# Mutating a nanobody against a bacterial octanoyltransferase

A glutamate on a helix marked this site on the octanoyltransferase from Pseudomonadota. The starting nanobody met it with a salt bridge, a hydrogen bond and a nonpolar side chain, and also reached the target loops nearby. No binding was measured here, and every structure and outcome was computed.

Target sequence: MSIDVKYLGITPYESTWNKMKVFTSNRAASTQDEIWITEHEAIYTVGLNRKDFNKPLRTDIAVLPVDRGGKITYHGRGQLIIYPLIDLERYQLTIRTFVTLIEKSIVSFLSRRDIKASAKIEAPGVYIENKKIASLGLRIKNHASYHGLSMNIDMDLSPFEAIDPCGFKNLQMTQLKTFTNDVSVEAIGFEIANDIKHQLLNLK

Starting nanobody sequence: EVQLVESGGGLVQAGESLRLSCAASGSISNFNVLGWYRQPPGKQREGVAAIFSKDVIGYAESVKGRFAISKANAKNTVYLQMNSLRPEDTAVYYCKVSIDGTSYWGQGTQVTVSS

In silico complex, binder last:
Amino acid sequence: MSIDVKYLGITPYESTWNKMKVFTSNRAASTQDEIWITEHEAIYTVGLNRKDFNKPLRTDIAVLPVDRGGKITYHGRGQLIIYPLIDLERYQLTIRTFVTLIEKSIVSFLSRRDIKASAKIEAPGVYIENKKIASLGLRIKNHASYHGLSMNIDMDLSPFEAIDPCGFKNLQMTQLKTFTNDVSVEAIGFEIANDIKHQLLNLK
Amino acid sequence: EVQLVESGGGLVQAGESLRLSCAASGSISNFNVLGWYRQPPGKQREGVAAIFSKDVIGYAESVKGRFAISKANAKNTVYLQMNSLRPEDTAVYYCKVSIDGTSYWGQGTQVTVSS
């Protein structure tokens, strides 16, 4: 059974989110797994962890409550988005081991460019010198994943500062452009998505 | 390295105005964020107002309509005009400048509003 890797271009967040929910709801045993590569227009999304939610300090970017794990985050052009739509039962994966698999692909990608990065068990994501370059937030429904990862490639990082209400936590985001000139979102998306696909197929 | 010095704080009566200034030691024309935060007595620091890239301005709901943030690029200075001050605006006010992913903070200036 294969995994279909699709590049969607720049898409509206809510439209793509609805398509993921429909894909996941319509799954059957024979449904081929997919990995979607996209970017979104500027949007804040608020995950299910809303315990200390405060409105962003700016009002020009829409705020959309969504059903992924995690807190509020920002998406915009130049941020790579990968949505792995995977039946985890086929690979005997838990959400935790799938997150680790995804983080490994991102760390390996950065390592091939001589960029030292790490994942943290207590705070999912990929970090370079304590600054976050990639975030993960998944939802599992009937053993199948949707949502996924974001990785900052060559984008405006300032919207992230509007969702740090204290300023003291020092929204410590970084992006690939700081470290290398190889910043094609599409090319990087295929490289990481194909690595995720390869890791999954090797589990069978 | 950017150093920031706030000024213009003080003791005022409710309903009065103050203007805070934040002088930067270097150019602020390529900023990611220029902002004001405050820490009320016994509380966590909170965002008050900021200018984001492309000159997008945001305000905390509690100060919207009363406070105005501005900048003078030629003077490398960020301002906060605070009108119709209330006792709950009492706080240490901090200037923040974010450039190239690095945040710089001033030492703060005290604003006290008596009833």

Residues were numbered sequentially along each chain, not by an antibody scheme. The glutamate, target Glu161, was contacted by binder Val33 in CDR1 and by Lys96 and Ser98 in CDR3. The binder's CDR2 spanned target Leu57, Arg58 and the stretch from Asp156 to Ala162, while its framework lay against the target loop from Pro165 to Phe168. This nanobody served as the initial working design, the best so far against which each mutation was judged.

## Step 1: G58L

Change: G58L in CDR2. Predicted effect on the binder's hold on the target: much looser.

Binder Gly58 had only grazed target Leu57 and Arg58. Leucine rested against Arg58, but the backbone hydrogen bond between binder Tyr59 and target Leu57 disappeared. The added side chain probably held the backbones apart. The mutation was dropped.

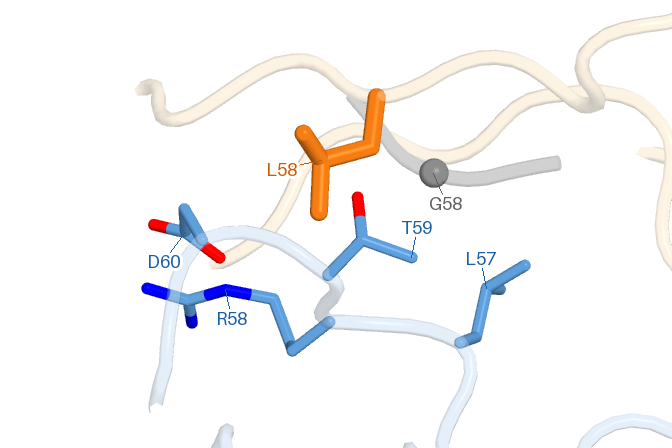
G58L beside target Leu57, Arg58, Thr59 and Asp60, with the old side chain in gray, the new one in orange and target residues in blue. Each close-up shows one of several predicted models, with close polar atoms joined by dashes; the text follows the consensus of the predictions, so the two can differ.

## Step 2: V56P

V56P, in CDR2, was expected to leave binding about as it was.

Proline touched target Arg58 and Asp60, as the similarly sized valine had. Binder Ser53 lost its hydrogen bonds to target Asp156 and Ser158, apparently at little net cost. The working design kept valine.

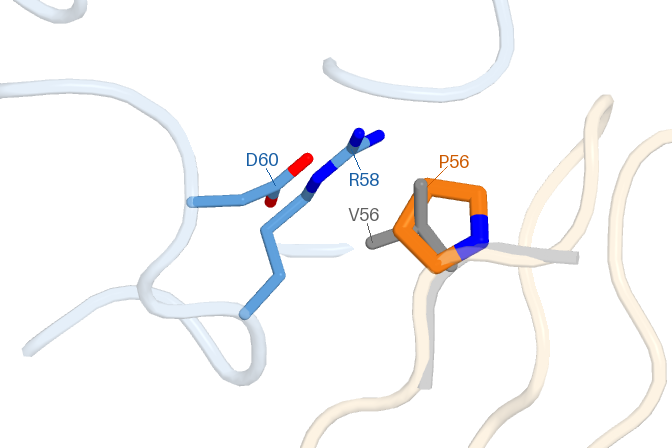
V56P beside target Arg58 and Asp60.

## Step 3: A50R

With A50R introduced into CDR2, binding was predicted to weaken sharply.

Binder Ala50 had made glancing contact with target Leu57. The arginine variant could not be placed reliably on the target, so its contacts were unknown. A long, charged side chain may have been too much for the space around a methyl group. Alanine stayed.

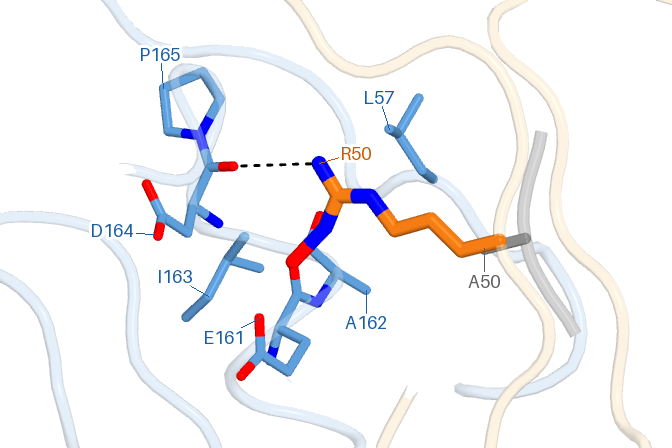
A50R with target Leu57 and the stretch from Glu161 to Pro165.

## Step 4: S53T

Change: S53T in CDR2. Computed effect on the binder's hold: tighter.

Threonine preserved serine's hydrogen bonds to target Asp156 and Ser158 and also fitted against Asp156. Elsewhere, binder Arg45 gained a hydrogen bond to the backbone of target Cys166. Adding a methyl while keeping the hydroxyl may have improved the local fit, though the distant bond could also have contributed. S53T entered the working design.

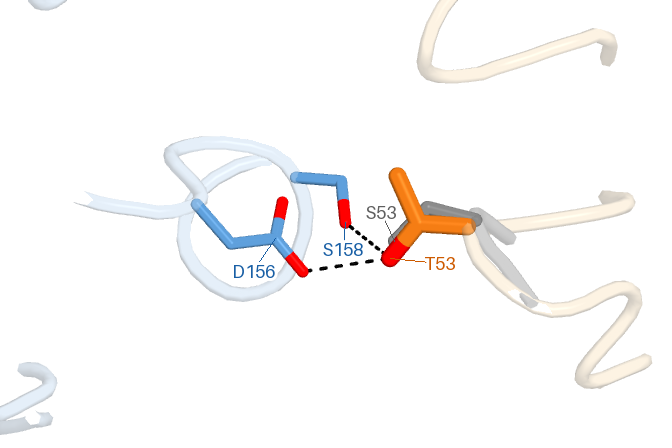
S53T beside target Asp156 and Ser158.

## Step 5: V56L

V56L was expected to weaken binding.

In the working design, binder Val56 now leaned only on target Arg58, and leucine reached Asp60 as well. Binder Glu46 gained a backbone hydrogen bond with target Pro165. However, binder Arg45 traded its hydrogen bond to target Cys166 for simple contact, binder Tyr37 left Cys166, and binder Thr53 lost its close fit against target Asp156. The longer side chain seemed to shift the whole interface unfavorably, and it was not kept.

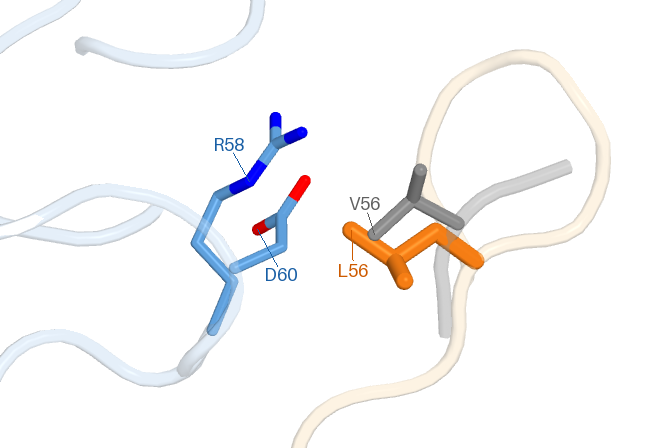
V56L beside target Arg58 and Asp60.

## Step 6: A50N

With A50N in the binder, modelled binding weakened.

Asparagine brushed target Leu57 as lightly as alanine had, while the backbone bond from binder Tyr59 to Leu57 was lost. Together with the arginine result, this suggested that position 50 was poorly suited to larger, polar side chains. The working design retained Ala50.

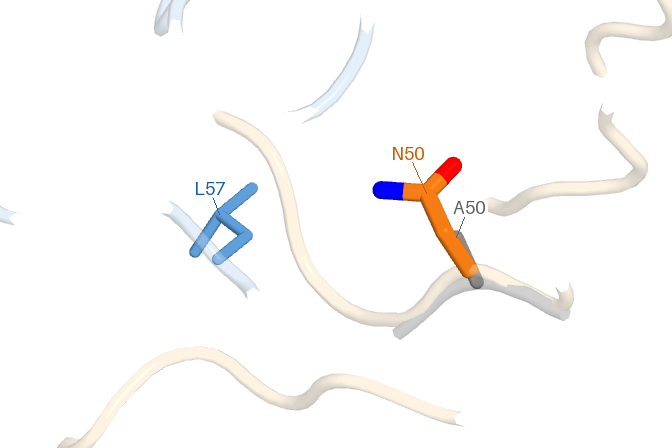
A50N beside target Leu57.

## Step 7: G58T

Change: G58T. Predicted effect on the binder's hold: much looser.

Unlike glycine, threonine pressed against target Leu57 and Arg58 and hydrogen-bonded to the Leu57 backbone. Binder Gln44 and Thr53 also gained packing against target Phe168 and Ser158, respectively. In exchange, binder Phe52 left target Glu161, binder Val56 left target Arg58, and binder Tyr59 again lost its backbone bond. The new contacts apparently could not replace the close approach that glycine allowed, and the mutation was set aside.

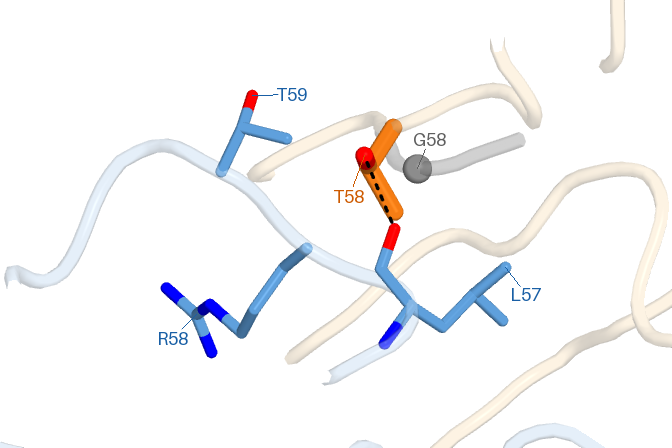
G58T beside target Leu57, Arg58 and Thr59.

## Step 8: F52L

F52L, in CDR2, was expected to weaken binding greatly.

The ring of binder Phe52 had bridged target Leu57 and Arg58 in a loop and Ser158, Glu161 and Ala162 on the helical surface. The leucine variant gave no trustworthy bound arrangement. A smaller, nonplanar side chain probably could not fill the same space. Phenylalanine stayed.

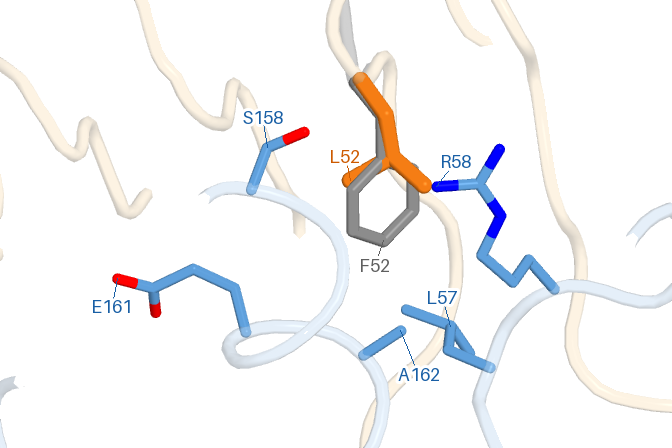
F52L among target Leu57, Arg58, Ser158, Glu161 and Ala162.

## Step 9: V33F

With V33F introduced into CDR1, binding was predicted to improve.

Binder Val33 had touched target Ser158 and Glu161, whereas phenylalanine touched only Glu161. The contacts alone did not explain the gain, although a broad ring might cover more of the glutamate's methylene groups. V33F joined S53T in the working design.

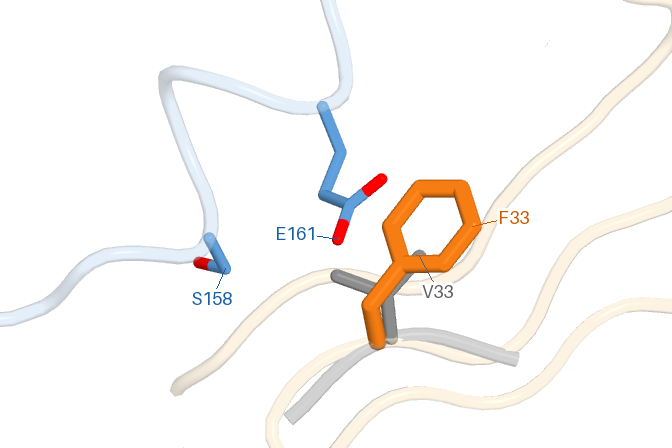
V33F beside target Ser158 and Glu161.

## Step 10: I99R

Change: I99R in CDR3. Computed effect on the binder's hold: neither appreciably tighter nor looser.

Neither isoleucine nor arginine made lasting contact with the target, so the new charge presumably had no partner. Ile99 was retained.

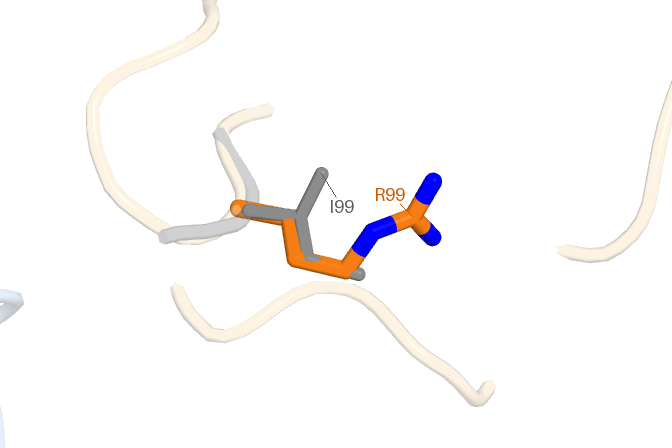
I99R, with no target residue near enough to be drawn.

## Step 11: G58L with Phe33 and Thr53

G58L, made in the updated working design, was expected to weaken binding severely.

Leucine again replaced glycine's faint contacts with a firmer one to target Arg58, and binder Tyr59 again lost its backbone bond with target Leu57. A new hydrogen bond from binder Arg45 to the backbone of target Gly167 did not compensate. The adopted mutations seemed to have opened no room here, and Gly58 stayed.

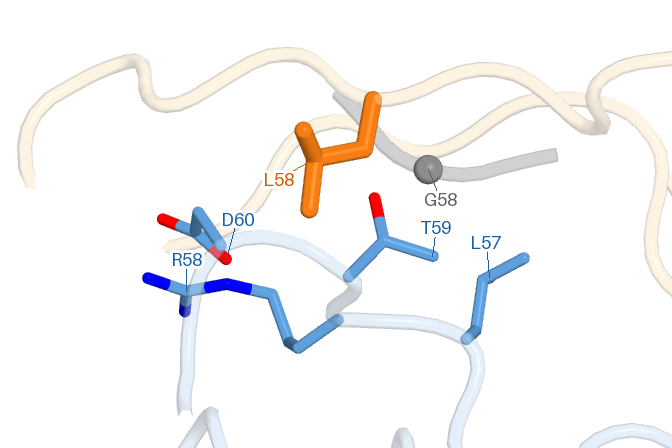
G58L beside target Leu57, Arg58, Thr59 and Asp60.

## Step 12: F52L with Phe33 and Thr53

With F52L introduced into this background, predicted binding fell steeply.

This time leucine could be placed. It kept phenylalanine's contacts with target Arg58, Ser158 and Ala162 but missed Leu57 and Glu161, and binder Tyr59 lost its backbone bond. Binder Thr53 shifted its packing from target Asp156 to Ser158. Target Asp164 gained a salt bridge with binder Lys96 and, through its backbone, a hydrogen bond with binder Tyr37. These polar additions appeared to be a poor exchange for the ring, which was kept.

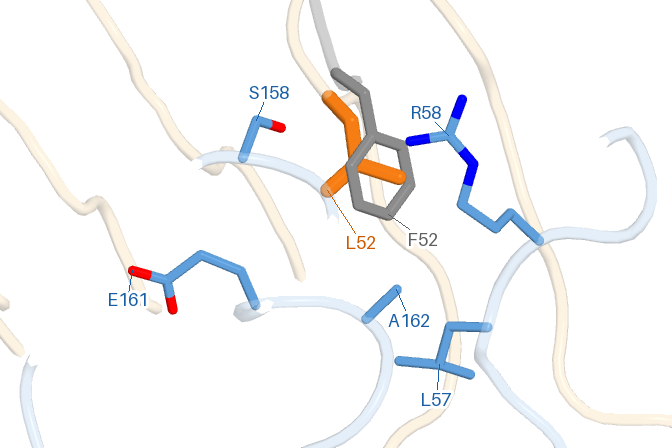
F52L with target Leu57, Arg58, Ser158, Glu161 and Ala162.

## Step 13: F52I

Change: F52I. Predicted effect on the binder's hold: much looser.

No dependable complex emerged to compare with the bridging contacts of binder Phe52. Isoleucine, like leucine, is nonpolar but lacks a flat face, so hydrophobicity alone seemed insufficient. The working design was unchanged.

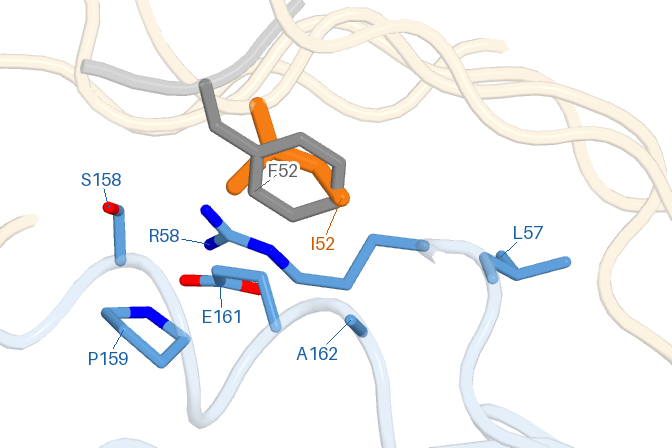
F52I among target Leu57, Arg58, Ser158, Pro159, Glu161 and Ala162.

## Step 14: F52H

F52H was expected to weaken binding greatly.

Histidine hydrogen-bonded to target Arg58 and the Leu57 backbone, but of phenylalanine's packing partners it retained only Arg58 and Ala162. Binder Tyr59 lost its backbone bond, and binder Thr53 no longer fitted against target Asp156. A smaller, polar ring apparently could not stand in for a large nonpolar one. Phe52 remained.

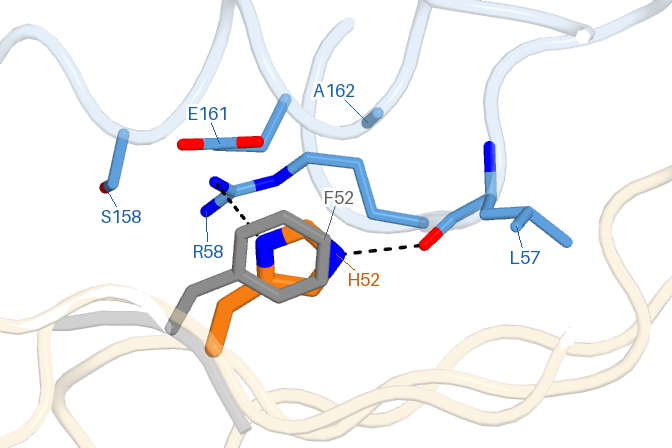
F52H among target Leu57, Arg58, Ser158, Glu161 and Ala162.

## Step 15: Y59R

With Y59R introduced into CDR2, binding was predicted to stay about the same.

Arginine made the same backbone hydrogen bond with target Leu57 as tyrosine had. That bond uses only main-chain atoms, which probably explained why so different a side chain was tolerated. The working design kept Tyr59.

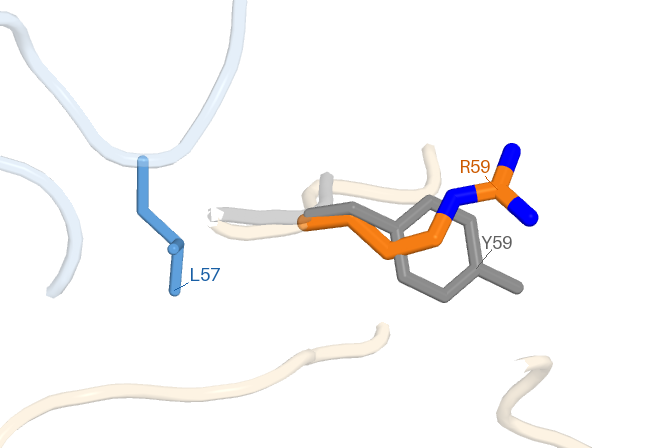
Y59R beside target Leu57.

## Step 16: T53S

Change: T53S, restoring the starting residue. Computed effect on the binder's hold: essentially none.

Serine kept the hydrogen bonds to target Asp156 and Ser158 and gave up threonine's packing against Asp156. The methyl group's advantage in step 4 was thus not evident with binder Phe33 present, and the contacts did not show why. Thr53 was retained.

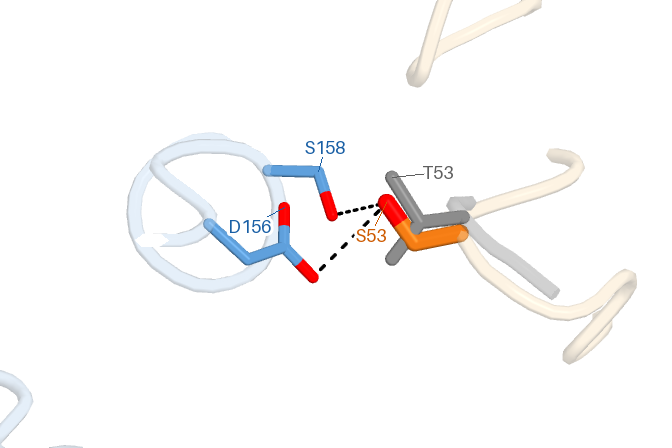
T53S beside target Asp156 and Ser158.

## The final design

The best design carried V33F and S53T. It was predicted to bind far better than the starting nanobody, and its interface was modelled with confidence.

Final nanobody sequence: EVQLVESGGGLVQAGESLRLSCAASGSISNFNFLGWYRQPPGKQREGVAAIFTKDVIGYAESVKGRFAISKANAKNTVYLQMNSLRPEDTAVYYCKVSIDGTSYWGQGTQVTVSS

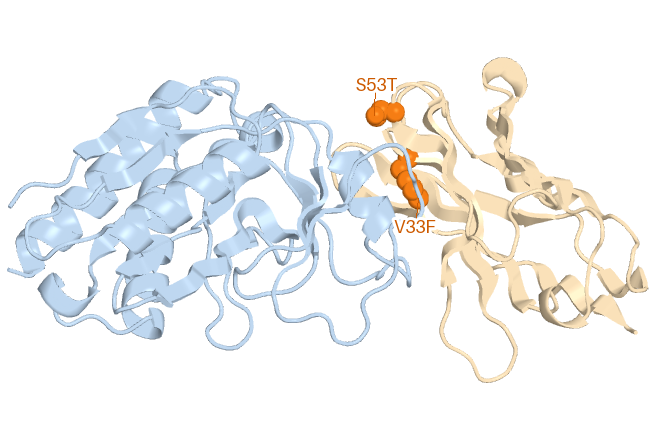
The whole final complex, with the target in pale blue, the binder in pale orange and the V33F and S53T side chains as orange spheres.

## What this target wants from a binder

The predictions most strongly favored preserving the close fit of CDR2. Binder position 52 called for phenylalanine, whose broad nonpolar ring linked target Leu57 and Arg58 to Ser158, Glu161 and Ala162. Glycine was preferred at binder position 58 and alanine at 50, probably because they left room for the backbone of binder residue 59 to bond with target Leu57. Every variant seen to lose that bond had weaker predicted binding, whereas either tyrosine or arginine could supply it.

Phenylalanine was favored over valine at binder position 33, against target Glu161. A small hydroxyl side chain suited binder position 53, facing target Asp156 and Ser158, with threonine ahead of serine in one background and level with it in another. Binder position 56 did best with compact valine or proline, and position 99 accepted isoleucine or arginine.

Other contacts in the final model were never tested by mutation. Binder Lys96 and Ser98 made polar contacts with target Glu161, and binder Thr102 hydrogen-bonded to target Lys131. Framework residues Tyr37, Arg45, Gly47 and Trp105 held the target loop from Pro165 to Gly167.

The predictions argued against leucine, isoleucine or histidine at binder position 52, an added side chain at 58, larger polar residues at 50 and leucine at 56. Several of these made new hydrogen bonds or even a salt bridge and still weakened computed binding, so new contacts were not favored at the expense of the existing fit.